# Fitting a minibinder to a bacterial DUF4178 domain

How does a small helical protein cover a greasy patch bordered by charges of both signs? This site on a bacterial DUF4178 domain-containing protein sets aromatic and aliphatic side chains among acidic and basic ones, beside a loop with exposed backbone. A binder must compensate for the water it strips from any polar group.

The target sequence: MGLFKSMFGGGDSPPPSAKIESPKDLNPGDMLKMEFSDQTLVSGKTLKVTEQLFYDLSAVEKCKTVSIMEGADQRVLLSTSTVNPERPLELAVAILPETVFKIFKRKKFIAIFEEPDNTDHRISRKISADELNEWQGFVGESYFQERTNEAYRSKKDCRKETVLDSDWSAFDYKLMVSDDRQHAVRIEVFDGGRTDVYLIAYLALNKIEEYWPA

The starting minibinder, 74 residues long: MGKYIDKNGDFREEFQEDVAYVIAAAEERTEEFEGDPELKLRFARLLQEAAEKGPLNLEVFFEMLREFKKEISK

Folding the sequences together gives this model.
């Protein structure tokens, strides 16, 4: 008589959970579990998105979403990348100048800026893999300069709104990619002199074991 | 107080990374001028004047060095 109506209307169904299928779907407060990996900083850890940065990398990608993760001994930036199609998960860690010069020879790193029109720059790790410590799994052996171009960074979510020109911070984008394309060094030079340097590891997407929406 | 230096003479935390890169480049290029004390002094004065006028990063540093080298090659 009214049994189907009672069955359909009788319970509170929870609203559908937000579905997270890749890092591009992340929002602040979302969490994820890392599978075991060579990156000891994040291997097997549960991480939480605290905030996000958004990039217009010009011809490469118009709205790259970068999630700043807490839950490891230092912050890790998590996103996706097309640099290595077989390893589209991008993990990045910011490093200080003293760390740059510990890992890479000073002259080769500085030459990138001395000859900005030269596209043949290379940098190489000068310390052994055993000396990498907290940067284990984030550093390749030798890198070539794959890109140098103007790009833009914002805190405004370009997935959800048109970001105004005034909300973009322009920077000179430089990307050094390892010969096997498993690692990179990203350099961001902003007006006003700040230079941000990141060590990057590229991983298979299945290195994220599970997601939990906030 | 200056852009890079606070009242106590310390580098401001937000700019220490950028200053470190310029110091490293200056050390490399000061060595280049060791055999000519007058050129070394002229370049040091140029760097000091630039640091007083605005932000100094690696790109600005090398632009200045290129212009300096052009000037002295005449």
């Amino acid at each position: 008589m009214g049994l189907f109506k009672s069955m359909f209307g009788g319970g509170d169904s929870p609203p559908p959970s937000a579905k997270i299928e890749s890092p591009k779907d992340l929002n602040p407060g979302d969490m994820l579990k890392m599978e075991f990996s060579d990156q000891t900083l994040v291997s097997g850890k549960t991480l939480k998105v605290t905030e996000q940065l958004f990039y217009d990398l010009s011809a490469v990608e118009k709205c790259k979403t970068v999630s700043i993760m807490e839950g490891a001994d230092q912050r890790v930036l998590l996103s996706t990348s097309t640099v290595n199609p077989e390893r589209p998960l991008e993990l990045a860690v910011a490093i200080l100048p003293e760390t740059v010069f510990k890992i890479f020879k000073r002259k080769k790193f500085i030459a990138i800026f001395e000859e900005p029109d030269n596209t043949d720059h290379r940098i190489s790790r000068k310390i052994s893999a055993d000396e990498l410590n907290e940067w284990q799994g984030f550093v390749g052996e030798s890198y070539f300069q794959e890109r140098t171009n103007e790009a833009y960074r914002s805190k405004k979510d370009c997935r959800k709104e048109t970001v105004l020109d005034s909300d973009w911070s322009a920077f000179d984008y430089k990307l050094m990619v390892s010969d096997d394309r498993q690692h990179a060094v990203r350099i961001e030079v902003f007006d006003g002199g700040r230079t941000d340097v990141y060590l990057i590891a590229y991983l298979a997407l299945n290195k994220i074991e599970e997601y939990w929406p906030a | 107080m200056g852009k890079y230096i606070d009242k106590n003479g310390d580098f401001r935390e937000e700019f220490q990374e950028d200053v470190a890169y310029v110091i490293a480049a200056a050390e490399e290029r000061t060595e280049e001028f060791e055999g000519d004390p007058e050129l070394k002094l002229r370049f040091a004065r140029l760097l000091q004047e630039a640091a007083e006028k605005g932000p100094l990063n690696l790109e600005v540093f090398f632009e200045m060095l290129r212009e300096f080298k052009k000037e002295i090659s005449k």

All structures and binding effects here are computed, and only experiments could confirm them. Each mutant is built on and compared with the working design, the best so far. Substitutions are always in the binder, and residues numbered above 74 belong to the target.

## Helix 1 and the nonpolar patch

Suppose V19F+R29F is present. Does the design become a poorer binder? No, it is predicted to be a far better one. Arg29 in helix 1 forms a salt bridge with the target's Glu114, whereas Phe29 lies against Lys107, Ile110, Ala111 and Glu114. Neither residue at position 19 makes steady contact, so burial of the Phe29 ring is a plausible cause, though the pair does not isolate it. Both substitutions enter the working design.

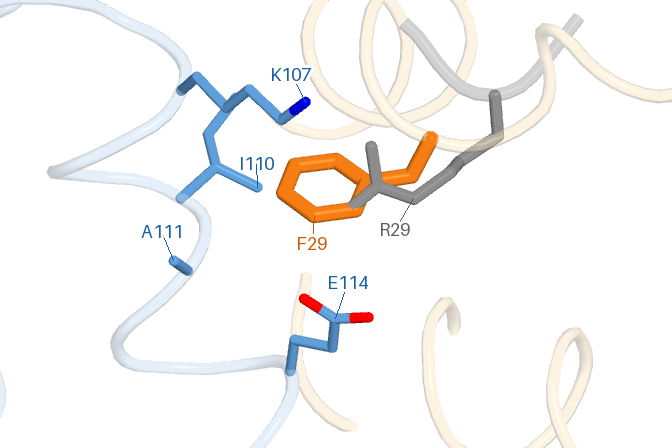
R29F with the old side chain in gray, the new one in orange, and target Lys107, Ile110, Ala111 and Glu114 in blue. These views use one predicted model apiece and draw its polar contacts as dashes; a bond that most other predictions lack is treated as absent in the text.

Assume A24F+L58Y is introduced. Is binding predicted to drop? Yes, steeply. Ala24 sits against the target's Phe101 and Arg106, and Leu58 in helix 3 against Ile110 and Phe113. The mutant cannot be placed reliably, so its contacts are unknown. Either ring may be too bulky.

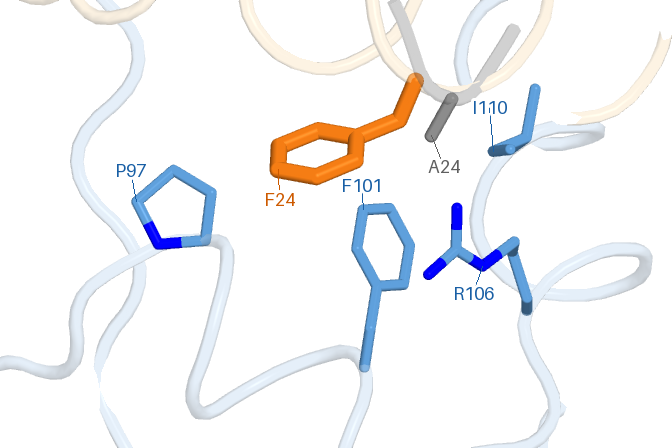
A24F with target Pro97, Phe101, Arg106 and Ile110.

Is F29E likely to make the binder stickier? No, it is predicted to be far less sticky. The ring's contacts vanish and a carboxylate arrives near the target's Glu114, probably adding repulsion to the loss of nonpolar cover.

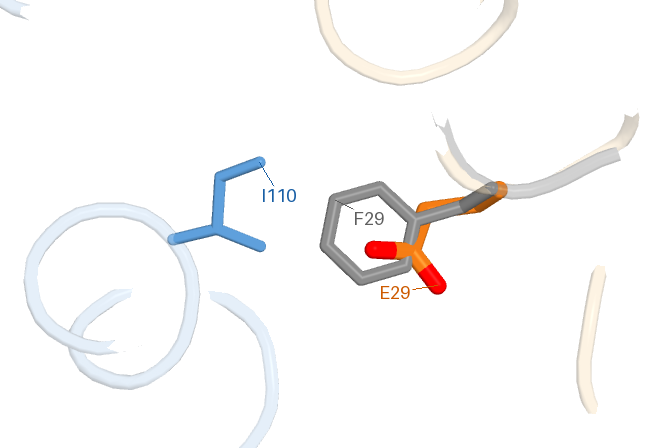
F29E with target Ile110, the old binder laid onto the new pose.

## The binder's loop and its flanking helices

Is it correct to say that N57Q+L58K outperforms the working design? No, its predicted binding is far weaker. Asn57 in the loop touches the target's Gly193, and Leu58 meets Ile110 and Phe113, but the mutant has no trustworthy modelled arrangement. A charge on that greasy surface could be costly, though Gln57 may contribute.

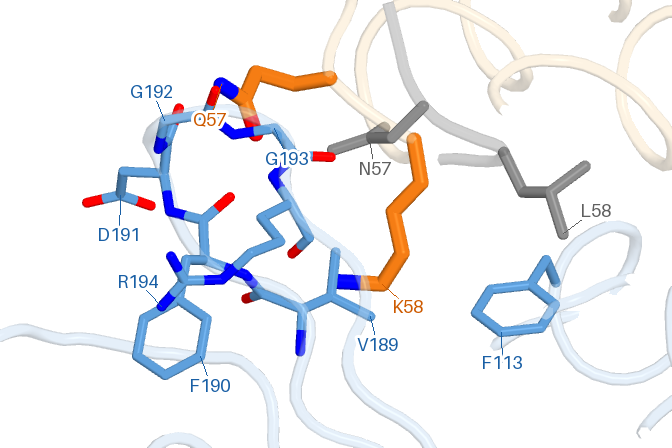
N57Q+L58K laid onto the earlier design's pose, with target Phe113 and Val189 through Arg194.

Suppose the binder carries A25Y+E59W. Is it a poorer binder? Yes, a much poorer one by prediction. Ala25 touches only the target's Ile110, while Tyr25 also reaches Phe101 and Phe113. Trp59 replaces an acid near Asp172, hydrogen bonds to that residue and spreads over its neighbors. However, the binder shifts, Tyr21 leaves Phe101 and Phe109, and Glu27 loses its salt bridge to Arg106. The added bulk seems to unseat helix 1, despite new salt bridges to Arg194.

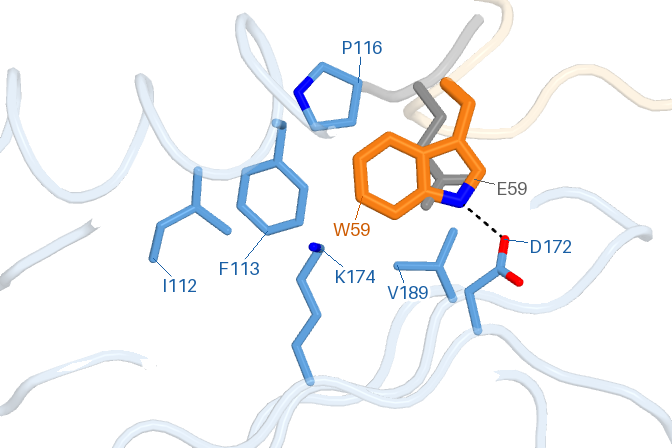
E59W with target Phe113, Pro116, Asp172, Lys174 and Val189.

Assume E59K is introduced alone. Is binding predicted to drop? No, it stays about level. Lys59 removes the like-charge pairing with the target's Asp172 but only grazes that residue, and the contact with Val189 goes. These effects may cancel, and the working design keeps Glu59.

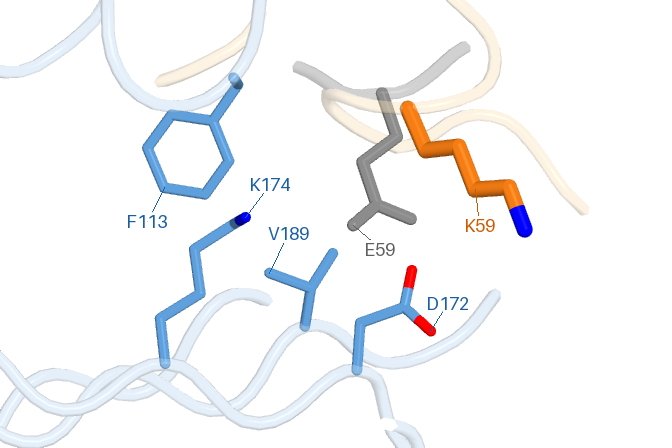
E59K with target Phe113, Asp172, Lys174 and Val189.

Is A25L+E27W likely to tighten the binder's hold? No, the expected hold is far looser. Leu25 reaches the target's Phe101 as well as Ile110, while Trp27 gives up the Arg106 salt bridge and finds no steady partner. The binder shifts and Tyr21 again leaves Phe101 and Phe109, suggesting that larger residues at position 25 crowd it out.

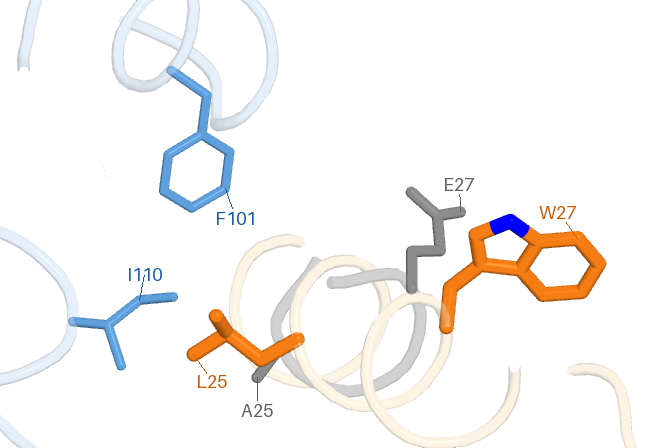
A25L+E27W with target Phe101 and Ile110, the old binder laid onto the new pose.

## Around the target's Gly192 and Asp172

Is it fair to say that D18Q outperforms the working design? Yes, it is predicted to bind better. Asp18 has no lasting contact, whereas the longer, neutral Gln18 hydrogen bonds to the backbone of the target's Gly192. Phe19 also settles against Gly192 and Gly193, so the amide probably helps tie helix 1 to this loop. The substitution is carried forward.

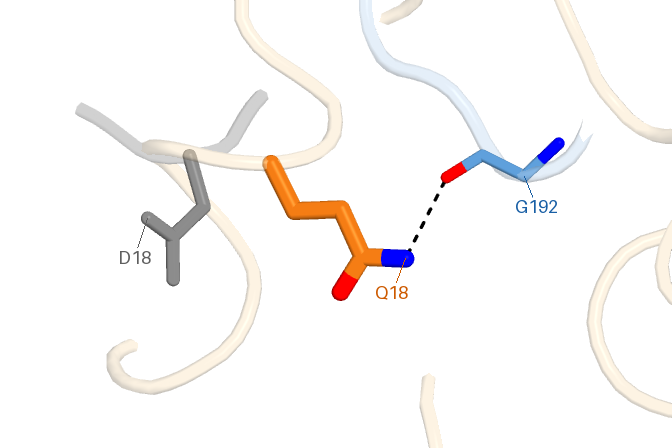
D18Q with target Gly192.

Suppose P55E+E59R is added. Does binding suffer? No, it is predicted to improve. Position 55 only brushes the target's Asp191 and Gly192 before and after. Arg59 trades a salt bridge with Lys174 for one with Asp172, turning a likely repulsion into attraction. Its guanidinium may pair where lysine does not, but the credit cannot be separated from Glu55. Both join the working design.

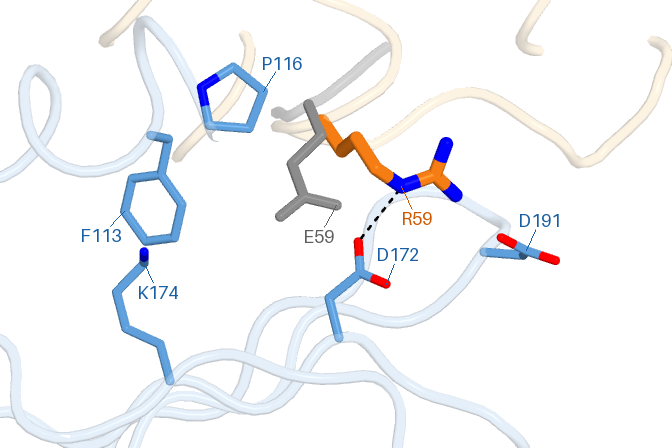
E59R with target Phe113, Pro116, Asp172, Lys174 and Asp191.

## The aromatic center and its edges

Assume Y21Q+F62R is introduced. Is binding predicted to fall? Yes, sharply. Tyr21 nestles among the target's Pro97, Val100, Phe101, Phe109, Ile110, Thr195 and Val197, while Phe62 covers Ile110, Phe113 and Glu114. With both rings replaced by polar chains, no dependable complex emerges, presumably because so much nonpolar contact is gone.

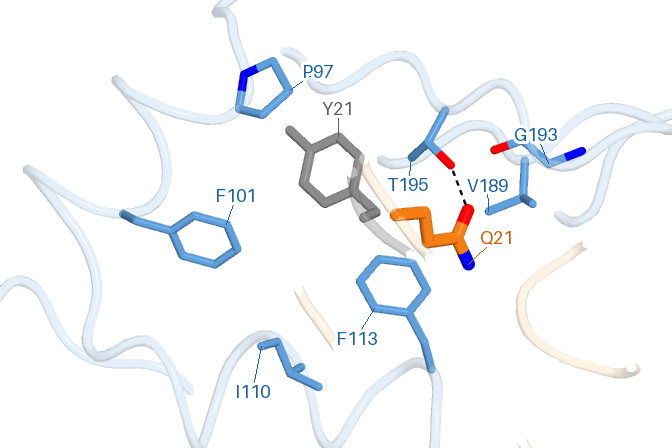
Y21Q with target Pro97, Phe101, Ile110, Phe113 and Thr195.

Is Q18R+F62Y likely to be stickier? No, it is computed to be much less sticky. Arg18 rests on the target's Gly193 but lacks the hydrogen bond to Gly192. Tyr62 keeps the partners of Phe62, yet Tyr21 moves from Phe101 and Phe109 toward Ile95 and Leu96. Either substitution could be responsible.

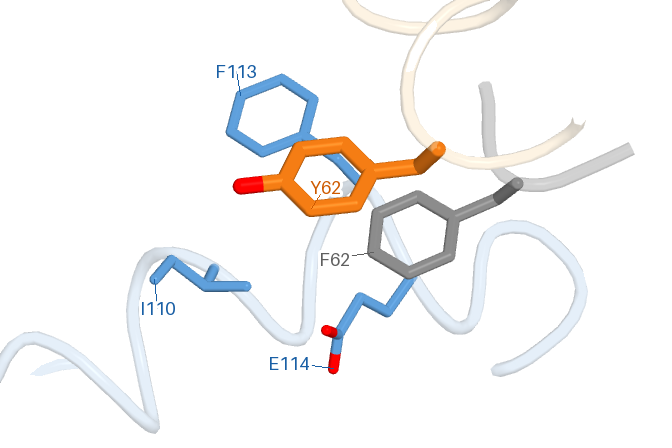
F62Y with target Ile110, Phe113 and Glu114.

Does L56T+L58M outperform the working design? No, it falls far short in predicted binding. The backbone of Leu56 hydrogen bonds to those of the target's Gly192 and Gly193, which Thr56 scarcely reaches. Met58 leaves Phe113 for Val189 and Gly193. Together they appear to loosen the pairing of binder and target loops.

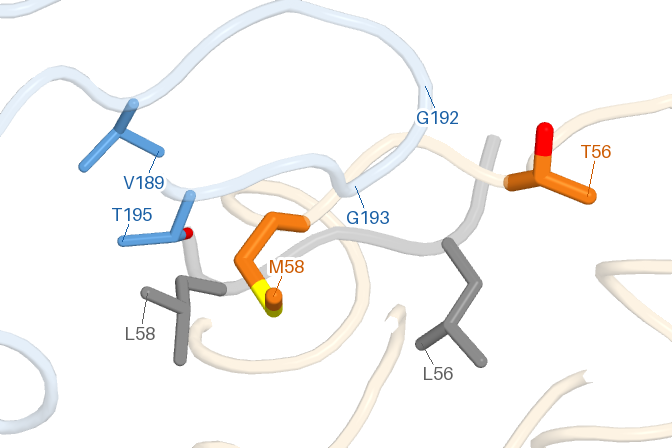
L56T+L58M with target Val189, Gly192, Gly193 and Thr195, the old binder laid onto the new pose.

Suppose F29R restores the starting residue. Is the binder poorer for it? Yes, it is predicted to be poorer. Arg29 regains its salt bridge with the target's Glu114 but loses Lys107, Ile110 and Ala111. This mutant isolates position 29 and suggests that covering the target helix is worth more than the ion pair.

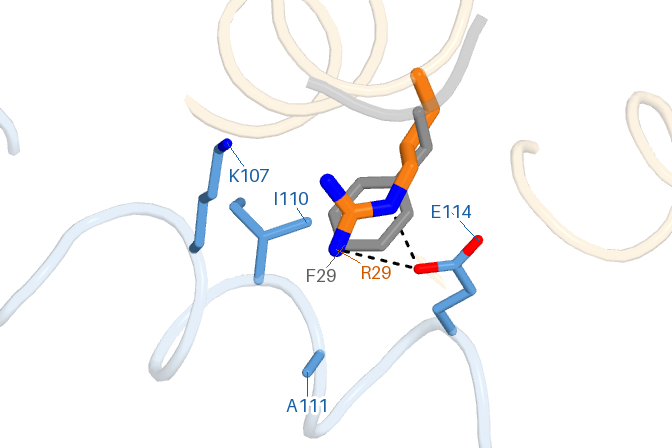
F29R with target Lys107, Ile110, Ala111 and Glu114.

Assume E28D+F62Y is introduced. Is binding expected to drop? Yes, by a wide margin. The shorter Asp28 keeps the salt bridge to the target's Arg106 but loses Lys107. Tyr62 retains its neighbors, and Tyr21 again slips off Phe101 and Phe109. Since both Tyr62 mutants show this movement, the added hydroxyl is suspect, although it is never tested alone.

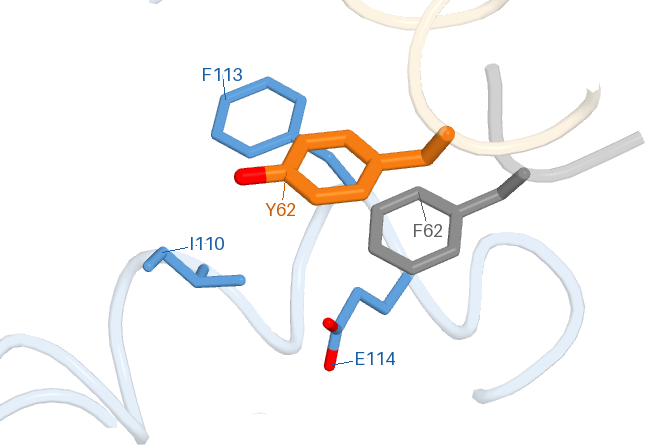
F62Y beside target Ile110, Phe113 and Glu114.

Is G54N+L58H likely to make the binder stickier? No, it is predicted to be less sticky. His58 stays on the target's Phe113 and hydrogen bonds to the Ile110 backbone, but positions 54 and 56 lose their backbone bonds to Gly192. Glycine may permit a loop shape that asparagine disfavors, and the polar histidine may carry its own cost.

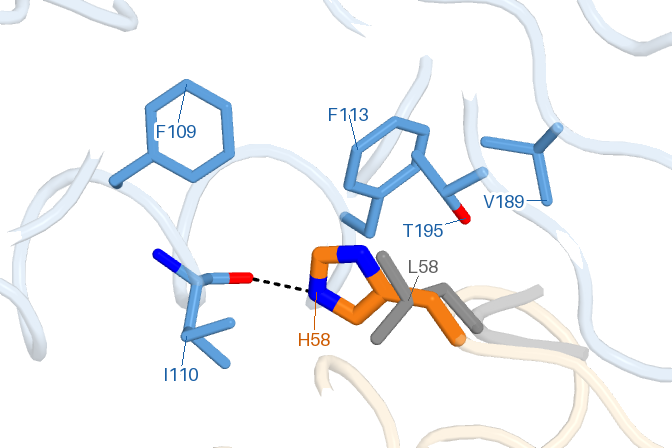
L58H with target Phe109, Ile110, Phe113, Val189 and Thr195.

Is it correct to say that Y21E+E55K outperforms the working design? No, it is predicted to underperform. Glu21 keeps only the target's Pro97 and Thr195 from the tyrosine's pocket, while position 55 remains at the fringe of Asp191 and Gly192. Exchanging a buried ring for a charge is the likelier cause.

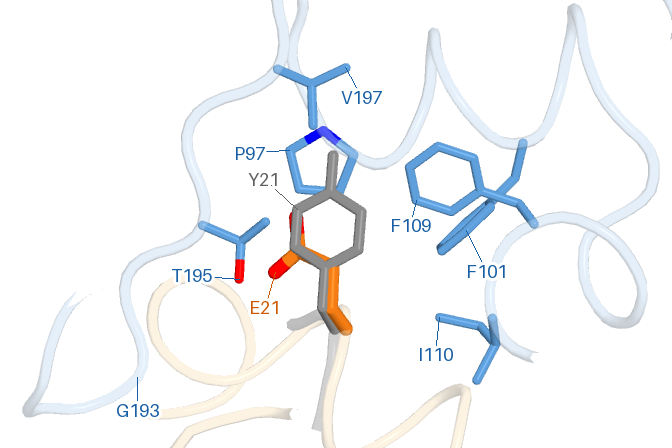
Y21E with target Pro97, Phe101, Phe109, Ile110, Thr195 and Val197.

## The interface as a whole

The best design carries D18Q+V19F+R29F+P55E+E59R and is predicted to bind far better than the start, with a confidently modelled interface.

Its sequence: MGKYIDKNGDFREEFQEQFAYVIAAAEEFTEEFEGDPELKLRFARLLQEAAEKGELNLRVFFEMLREFKKEISK

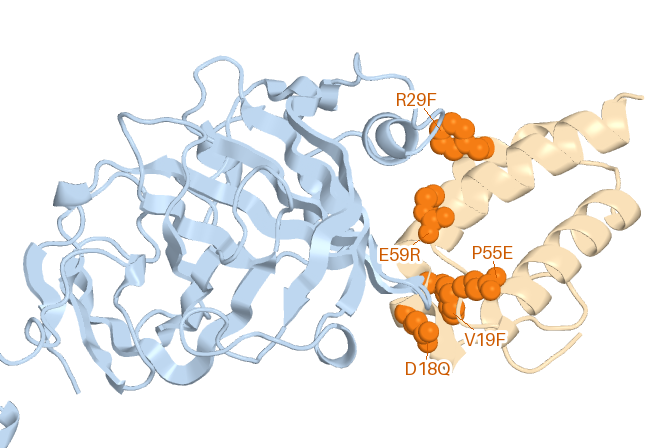
The whole complex, with the target pale blue, the binder pale orange, and side chains that differ from the start as orange spheres.

What does this target want from a binder? The predictions favor a nonpolar center: Tyr21 in the pocket by the target's Phe101 and Phe109, Phe29 over Ile110 and Ala111, and Leu58 and Phe62 against Phe113. Of these, only Phe29 is supported by single substitutions. Small residues at positions 24 and 25 appear to let helix 1 sit close.

At the rim, they favor matched polar partners. Glu27 and Glu28 face the target's Arg106, and Arg59 faces Asp172. The Gln18 amide and the backbones of Gly54 and Leu56 hold the target loop around Gly192.

The predictions argue against an acid at position 29, charges in the nonpolar center, a hydroxyl on Phe62, disturbance of the binder's loop, and extra bulk at 24 or 25. New contacts do not pay off in any mutant where Tyr21 is displaced from its pocket.